Biochemist: A phenylalanine on a helix of S-ribosylhomocysteine lyase, from Lactococcus lactis subsp. cremoris, meets both helices of a 65-residue minibinder.

The target is: MAEVESFQLDHTKVLAPYVRLIGSETGPKGDVITNFDVRFVQPNANAIGMAALHTIEHSMASLIRDRIDGMIDFSPFGCQTGFHMIMWGEHSSEEIAKVIKSSLEELSSDEFGWDNVPGVAEKECGNYRNHSLFGAKEWSKKILAEGISTDPYERKVI

The starting binder is: GIEGTKEFFKEFMEEMFERYSEMEYEAYIRSNGNLDEETRKYFQEMEELMRKLLEFLRERGLDVI

Backbone model:
């Protein structure tokens, strides 16, 4: 049976919120991808409701791309405590944490409205009614207030 | 017990926020993004009440968000 990296992490030992560098892989033609665990919520202690999680996903897709080139994917964990983030190239957890922090600051701002959430129309979204901008903003504020660490085990908040 | 009560309130509050968000979004769409002032004030007041409720629950050990 194949081993899955996320199941090798001891979720009882991490201290969220954090950005964790999972690792880099080099493809057969030399391109590098880097995987990150962007963890917003302490595992097994709480979870982001699906509507808020969905709005964070859509908003961050644009906000992150405004700040850094080469994002392949930003998609939620099934356990609703964070996001997979896949990047072209080599990146550090510190660099990514700064991008995430700045993106959440914009998302949580009063100026960020429904016209800033991409892909919320019925033809653009597979469950277009399952969104919560209020929830997305309140979670973003809580995450920012707790501080985003560049390390999953020792609090190195930026 | 107290833990069952906390889980019930978290689920209840998350559902309430989702239903609120659907109502707000539908109003935004029907107005073509041009909500009148009275409607905007209504939503602002509702959100302020929801923030106060979140803080009340948090002070009592119930972290919905």
């Amino acid at each position: 049976m194949a081993e899955v990296e996320s199941f090798q992490l001891d979720h009882t030992k991490v201290l969220a919120p954090y950005v964790r560098l999972i690792g880099s892989e080099t493809g057969p033609k030399g391109d590098v991808i880097t995987n990150f665990d962007v963890r917003f919520v302490q595992p097994n202690a709480n979870a982001i409701g699906m509507a808020a999680l969905h709005t964070i996903e859509h908003s961050m897709a644009s906000l992150i791309r405004d700040r850094i080139d080469g994002m392949i994917d930003f998609s939620p964990f099934g356990c609703q405590t964070g996001f997979h983030m896949i990047m072209w190239g080599e990146h550090s957890s510190e660099e990514i944490a700064k991008v995430i922090k700045s993106s959440l600051e914009e998302l949580s701002s009063d100026e960020f409205g429904w016209d800033n959430v991409p892909g919320v129309a019925e033809k653009e979204c597979g469950n277009y009614r399952n969104h919560s901008l209020f929830g997305a903003k309140e979670w973003s504020k809580k995450i920012l207030a707790e501080g985003i660490s560049t390390d999953p085990y020792e609090r190195k908040v930026i | 017990g107290i833990e069952g009560t906390k889980e019930f309130f978290k689920e209840f509050m998350e559902e309430m926020f989702e239903r609120y968000s659907e109502m707000e979004y539908e109003a935004y769409i029907r107005s073509n993004g041009n909500l009148d002032e009275e409607t905007r004030k209504y939503f602002q007041e509702m959100e302020e009440l929801m923030r106060k409720l979140l803080e009340f629950l948090r002070e009592r050990g119930l972290d919905v968000i």

Structural biologist: Structures and outcomes here are computed, not measured, and reflect how a model rates each variant's interface.

Biochemist: With that binder as the baseline, what does valine in place of its Ile65 do?

Structural biologist: Ile65 rests against target Glu138 and Trp139, its backbone hydrogen-bonded to Lys142. Predicted binding is essentially unchanged, so the baseline stays. Valine keeps those contacts and also leans on Lys142, suggesting the smaller side chain suffices.

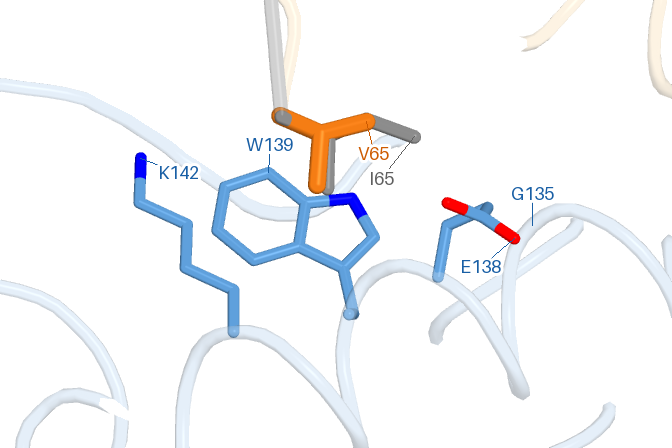
Valine (orange) in place of Ile65 (gray) is shown with target Glu138, Trp139 and Lys142 (blue). In every panel, a dashed line is a polar contact in that particular model; a bond that most other predictions lack is treated as absent in the text.

Biochemist: And valine in place of Glu47?

Structural biologist: This second-helix glutamate lies against that phenylalanine, target Phe134. The candidate ranks far lower, with no reliable pose. Valine may be too short, or too poor a helix former.

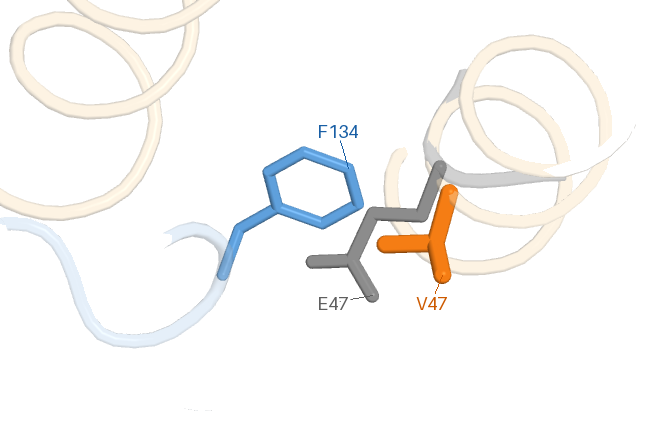
Valine in place of Glu47 appears with target Phe134.

Biochemist: What about asparagine in place of Glu18, phenylalanine in place of Tyr25 and isoleucine in place of Met50?

Structural biologist: On the target, Glu18 touches Ala51, Tyr25 touches Trp114 and Val120, and Met50 touches Phe134. Predicted binding is weaker. Phe25 adds target Tyr128, but Asn18 makes only glancing contact and binder Leu54 leaves Phe134. Those losses may matter, though no substitution is isolated.

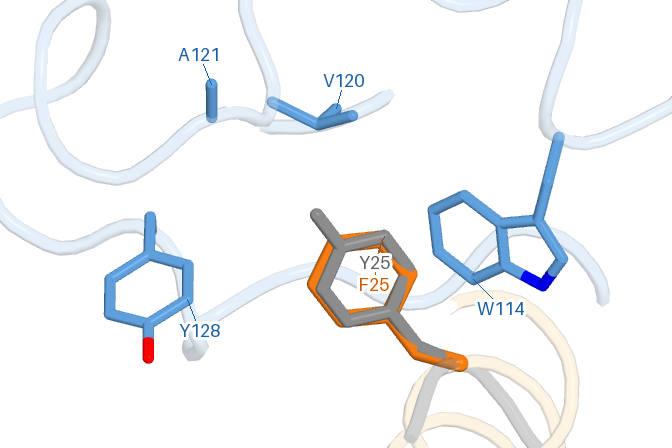
Phenylalanine in place of Tyr25 appears with target Trp114, Val120 and Tyr128.

Biochemist: Tryptophan in place of Glu24, phenylalanine in place of Glu47 and glutamine in place of Ile65?

Structural biologist: Glu24 hydrogen-bonds to target Trp114, while the others meet the helix bearing Phe134. Predicted binding is greatly reduced, and the pose is too uncertain to explain why.

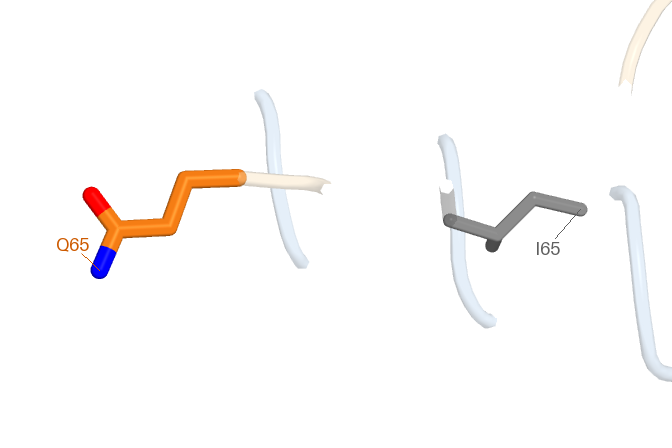
Glutamine in place of Ile65 is shown with the old binder overlaid on the new pose.

Biochemist: Arginine in place of Tyr25, with valine in place of Ile65?

Structural biologist: The first-helix tyrosine covers target Trp114 and Val120, and the terminal isoleucine meets Glu138 and Trp139. Predicted binding is much stronger, and this becomes the baseline. Arg25 preserves the packing and hydrogen-bonds to the backbone of target Tyr128, while binder Glu18 gains a bond to target Asn130. Since valine alone is neutral, arginine probably deserves the credit: its long stem packs while its tip donates a hydrogen bond.

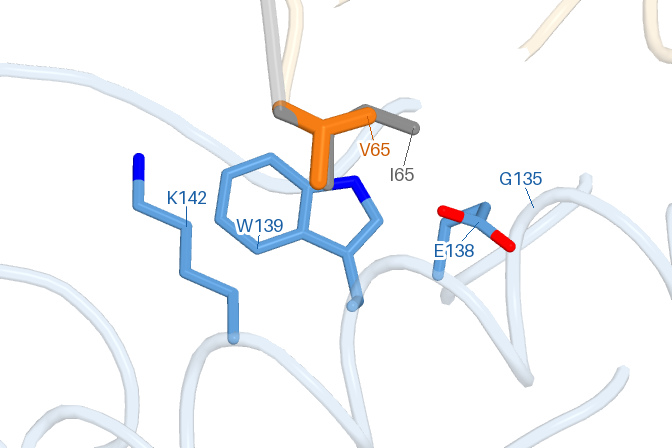
Valine in place of Ile65 appears with target Glu138, Trp139 and Lys142.

Biochemist: What does phenylalanine in place of Glu47 do alone?

Structural biologist: Glu47 borders target Phe134. The candidate ranks far lower. The new ring still touches Phe134, but binder Glu14 and Glu18 lose contacts with target Gly49 and Asn130. Taken with the valine result, this suggests the position needs glutamate's polarity or charge.

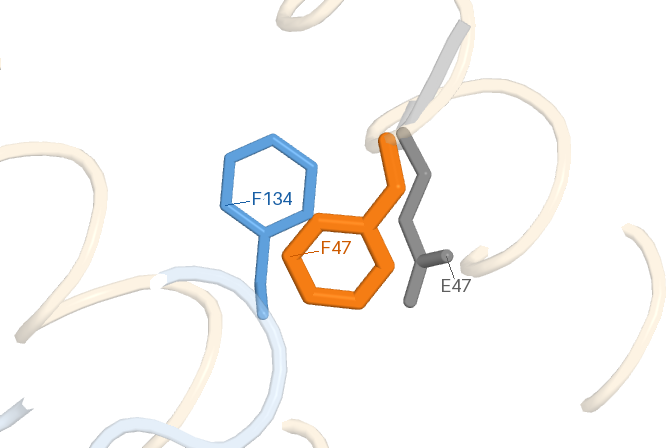
Phenylalanine in place of Glu47 appears with target Phe134.

Biochemist: Isoleucine in place of Phe12, and aspartate in place of Ser21?

Structural biologist: Phe12 has no lasting target contact, and Ser21 sits against target Trp114 and Ser132. The pair is expected to hurt. Asp21 nevertheless hydrogen-bonds to target Ser132 and the backbone of Leu133 and Phe134. Binder Glu18 losing Asn130, or poorer packing within the binder, might outweigh that.

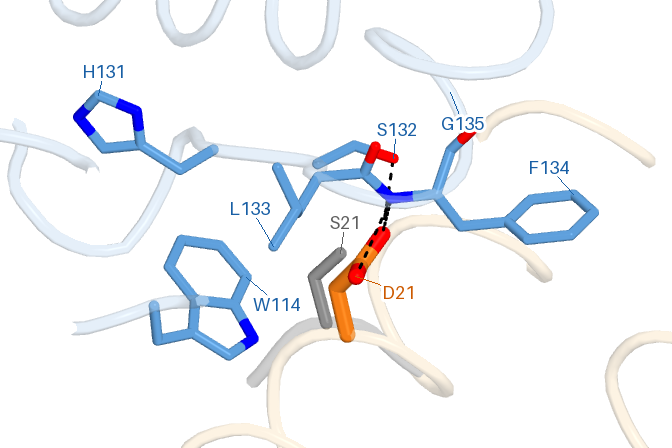
Aspartate in place of Ser21 appears with target Ser132, Leu133 and Phe134.

Biochemist: Valine in place of Glu18, histidine in place of Asp63 and lysine in place of Val65?

Structural biologist: On the target, Glu18 meets Ala51 and Asn130, Asp63's backbone bonds to Asn46, and Val65 touches Glu138, Trp139 and Lys142. Predicted binding is far weaker, without a dependable pose. Repulsion between the new lysine and Lys142 is one possibility.

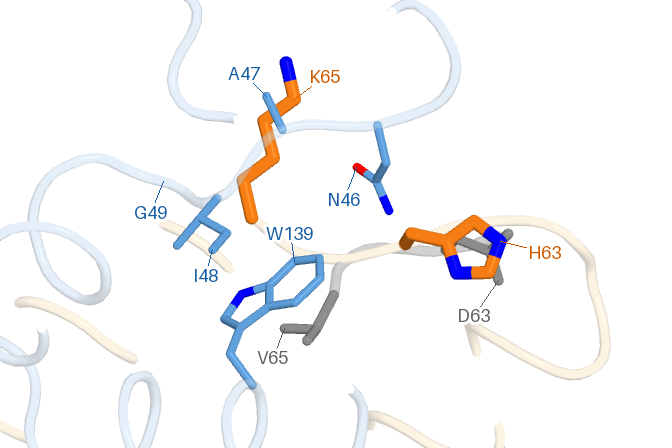
Lysine in place of Val65 and histidine in place of Asp63 appear with target Asn46 and Trp139.

Biochemist: Phenylalanine in place of Glu47, tryptophan in place of Arg51 and tyrosine in place of Val65?

Structural biologist: Glu47 and Arg51 flank target Phe134, and Arg51 forms a salt bridge with target Glu138, which Val65 also touches. This ranks far lower and cannot be placed confidently. Added bulk and the missing charge pair could both contribute.

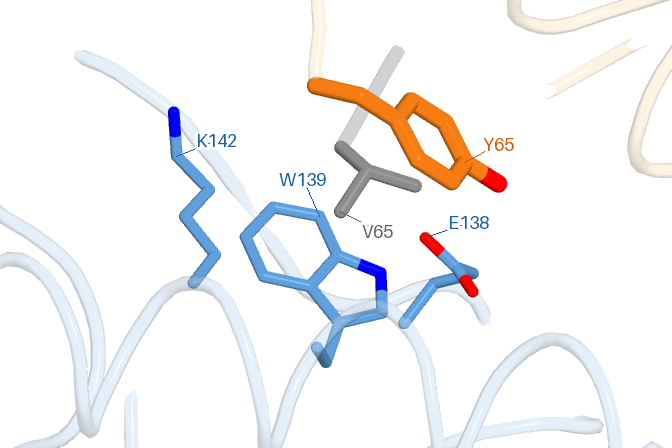
Tyrosine in place of Val65 appears with target Glu138, Trp139 and Lys142.

Biochemist: How about tryptophan in place of Glu14?

Structural biologist: Glu14, on the first helix, hydrogen-bonds to the backbone of target Gly49. Predicted binding drops sharply, leaving no trustworthy pose. A bulky ring probably cannot reproduce that close polar contact.

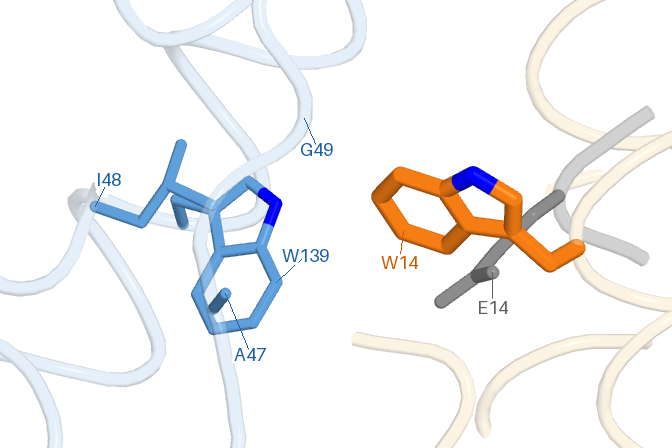
Tryptophan in place of Glu14 appears with target Ala47, Ile48 and Gly49.

Biochemist: Leucine in place of Glu18, and glutamine in place of Glu22?

Structural biologist: Glu18 contacts target Ala51 and Asn130, and Glu22 contacts target Arg129. The ranking hardly moves, so the baseline stands. Leu18 touches Asn130 without a hydrogen bond, while Gln22 gains one to Arg129's backbone, perhaps an even trade.

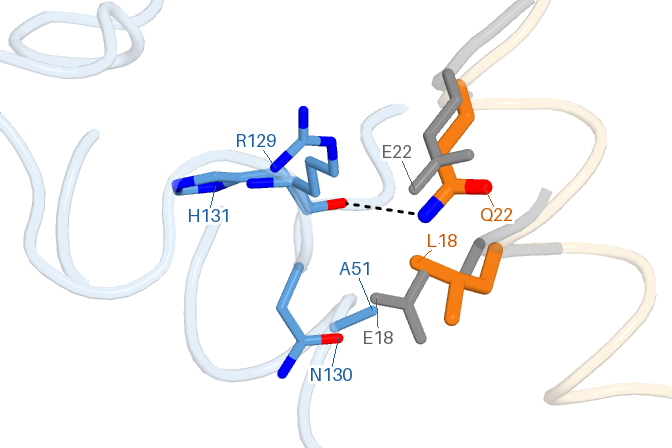
Leucine in place of Glu18 and glutamine in place of Glu22 appear with target Arg129 and Asn130.

Biochemist: Histidine in place of Tyr20, aspartate in place of Ser21 and glycine in place of Asn32?

Structural biologist: Tyr20 lies on target Phe134, Ser21 on Trp114 and Ser132, and the loop's Asn32 has no regular target partner. Predicted binding is slightly improved, and all three enter the baseline. His20 only grazes Phe134, while Asp21 again bonds to Ser132 and the Leu133 and Phe134 backbone. A carboxylate suits the exposed amides at a helix's start, but aspartate also appears in a lower-ranked candidate, so the accompanying substitutions seem to matter.

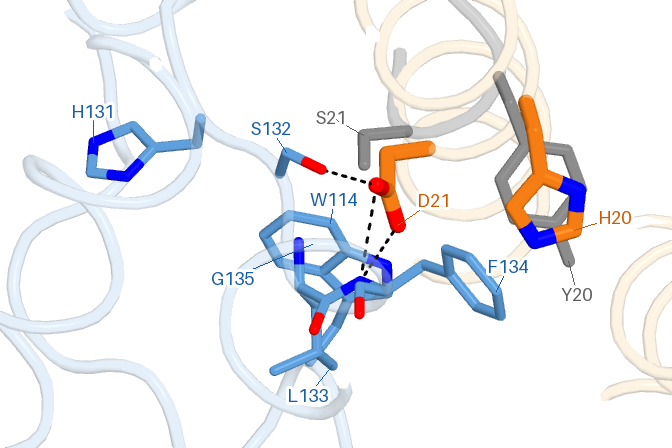
Aspartate in place of Ser21 and histidine in place of Tyr20 appear with target Ser132, Leu133 and Phe134.

Biochemist: And phenylalanine in place of Tyr28?

Structural biologist: Tyr28 rests on target Trp114. The candidate ranks slightly higher and becomes the baseline. Phe28 touches target Asp115 as well, so dropping the hydroxyl may let the ring settle better.

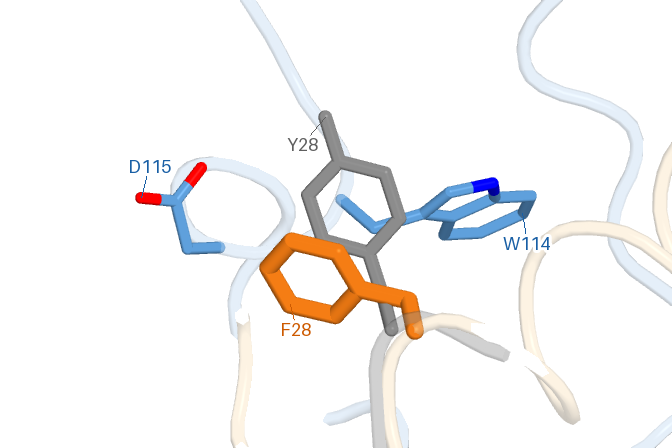
Phenylalanine in place of Tyr28 appears with target Trp114 and Asp115.

Biochemist: Serine in place of Gly1, phenylalanine in place of Glu22 and alanine in place of Arg25?

Structural biologist: Gly1 makes no consistent contact, Glu22 brushes target Arg129, and Arg25 engages target Trp114 and Tyr128. These are expected to hurt badly, and the pose is uncertain. Losing arginine's reach is a plausible cause.

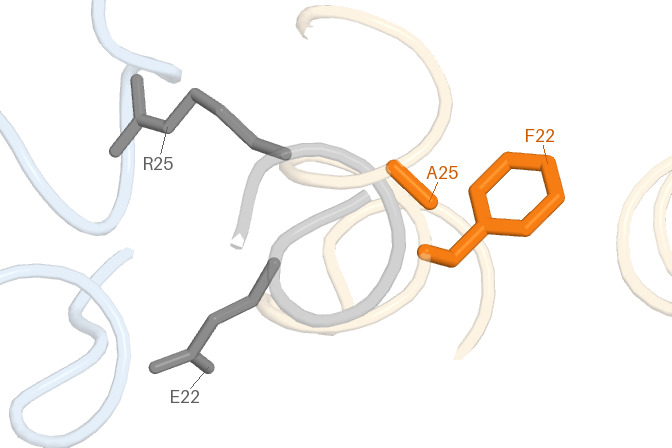
Alanine in place of Arg25 and phenylalanine in place of Glu22 are shown with the old binder overlaid.

Biochemist: Histidine in place of Asp21, aspartate in place of Glu26 and phenylalanine in place of Arg51?

Structural biologist: Asp21 bonds to target Ser132 through Phe134, Glu26 lacks a stable target partner, and Arg51 pairs with target Glu138. Predicted binding is much weaker. No convincing pose emerges, possibly because both polar anchors disappear.

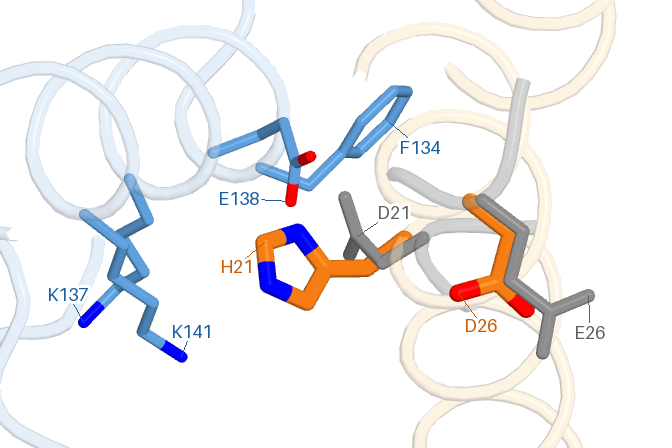
Histidine in place of Asp21 and aspartate in place of Glu26 appear with target Phe134 and Glu138.

Biochemist: Glutamine in place of Glu24, tyrosine in place of Arg25 and lysine in place of Asn34?

Structural biologist: Glu24 bonds to target Trp114 and Arg25 to target Tyr128, while Asn34 has no persistent contact. This ranks far lower. Gln24 keeps its bond, but Tyr25 bonds to the backbone of target Val120 instead. That points toward losing arginine, without isolating it.

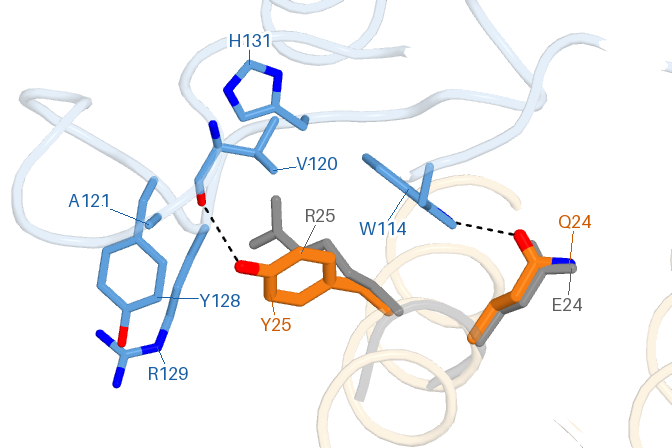
Tyrosine in place of Arg25 and glutamine in place of Glu24 appear with target Trp114, Val120 and Tyr128.

Biochemist: Serine in place of Glu14, asparagine in place of Arg25 and glutamate in place of Val65?

Structural biologist: On the target, Glu14 now skims Ala47 and Gly49, Arg25 spans Trp114 and Tyr128, and Val65 adjoins Glu138 and Trp139. Predicted binding is greatly reduced, with no settled pose. Asparagine may fall short, and glutamate may repel Glu138.

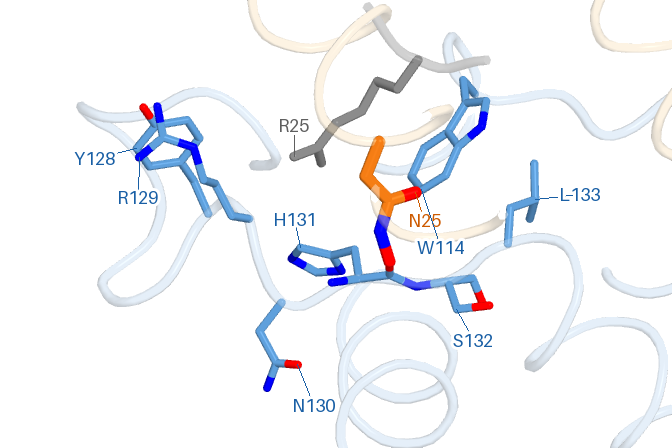
Asparagine in place of Arg25 appears with target Trp114 and Tyr128.

Biochemist: Tryptophan in place of Lys6, glutamine in place of Asp21 and threonine in place of Arg25?

Structural biologist: Each original bonds to target backbone: Lys6 at Ala45, Asp21 at Leu133 and Phe134, Arg25 at Tyr128. The candidate falls far below the baseline. Its placement is doubtful, so disruption of those bonds is only an inference.

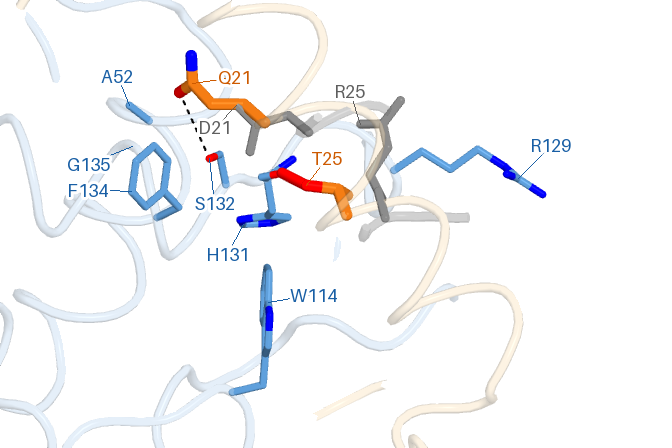
Glutamine in place of Asp21 and threonine in place of Arg25 appear with target Trp114, Ser132 and Phe134.

Biochemist: Leucine in place of His20, and valine in place of Arg25?

Structural biologist: His20 scarcely reaches target Phe134, whereas Arg25 holds target Trp114 and Tyr128. Predicted binding is far weaker, with the pose unresolved. Valine's side chain cannot hydrogen-bond, which may explain it.

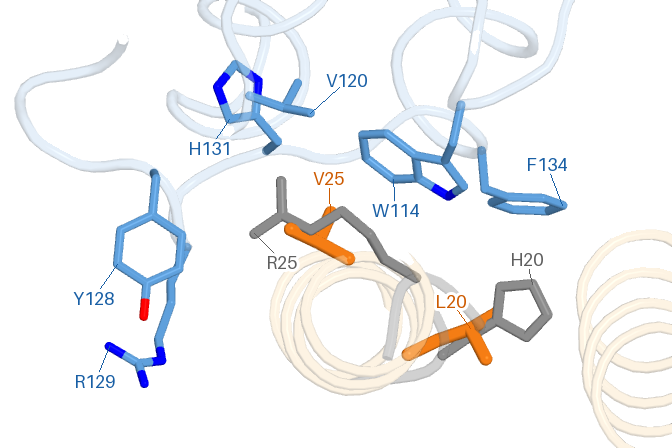
Valine in place of Arg25 and leucine in place of His20 appear with target Trp114, Tyr128 and Phe134.

Biochemist: Which design ranks highest overall?

Structural biologist: The one carrying His20, Asp21, Arg25, Phe28, Gly32 and Val65. Its interface is confidently modelled, and predicted binding is far stronger than at the start.

Its sequence is: GIEGTKEFFKEFMEEMFERHDEMEREAFIRSGGNLDEETRKYFQEMEELMRKLLEFLRERGLDVV

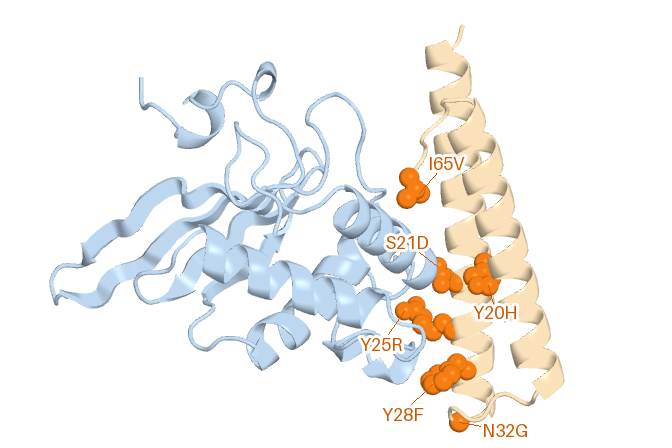
The final complex shows the target in pale blue, the binder in pale orange and the changed side chains as orange spheres.

Biochemist: So what does this target want from a binder?

Structural biologist: The predictions most clearly favor arginine at binder position 25, lying along target Trp114 and bonding to Tyr128's backbone. Binder Glu24 and Phe28 also meet that tryptophan, with phenylalanine slightly preferred over tyrosine at 28. Around target Phe134, the favored design keeps hydrophobic Phe17 and Met50, charged Glu47, and Arg51 paired with target Glu138. Asp21 bonds to the start of that target helix, though its separate benefit is unproven. Lys6, Lys10 and Asp63's backbone hold the target loop around Asn46, and either valine or isoleucine serves at 65.

The predictions disfavor valine or phenylalanine at 47 and tryptophan at 14. They also argue against replacing Arg25, Asp21 or Arg51, or putting a charged side chain at 65, although that evidence comes from combined substitutions.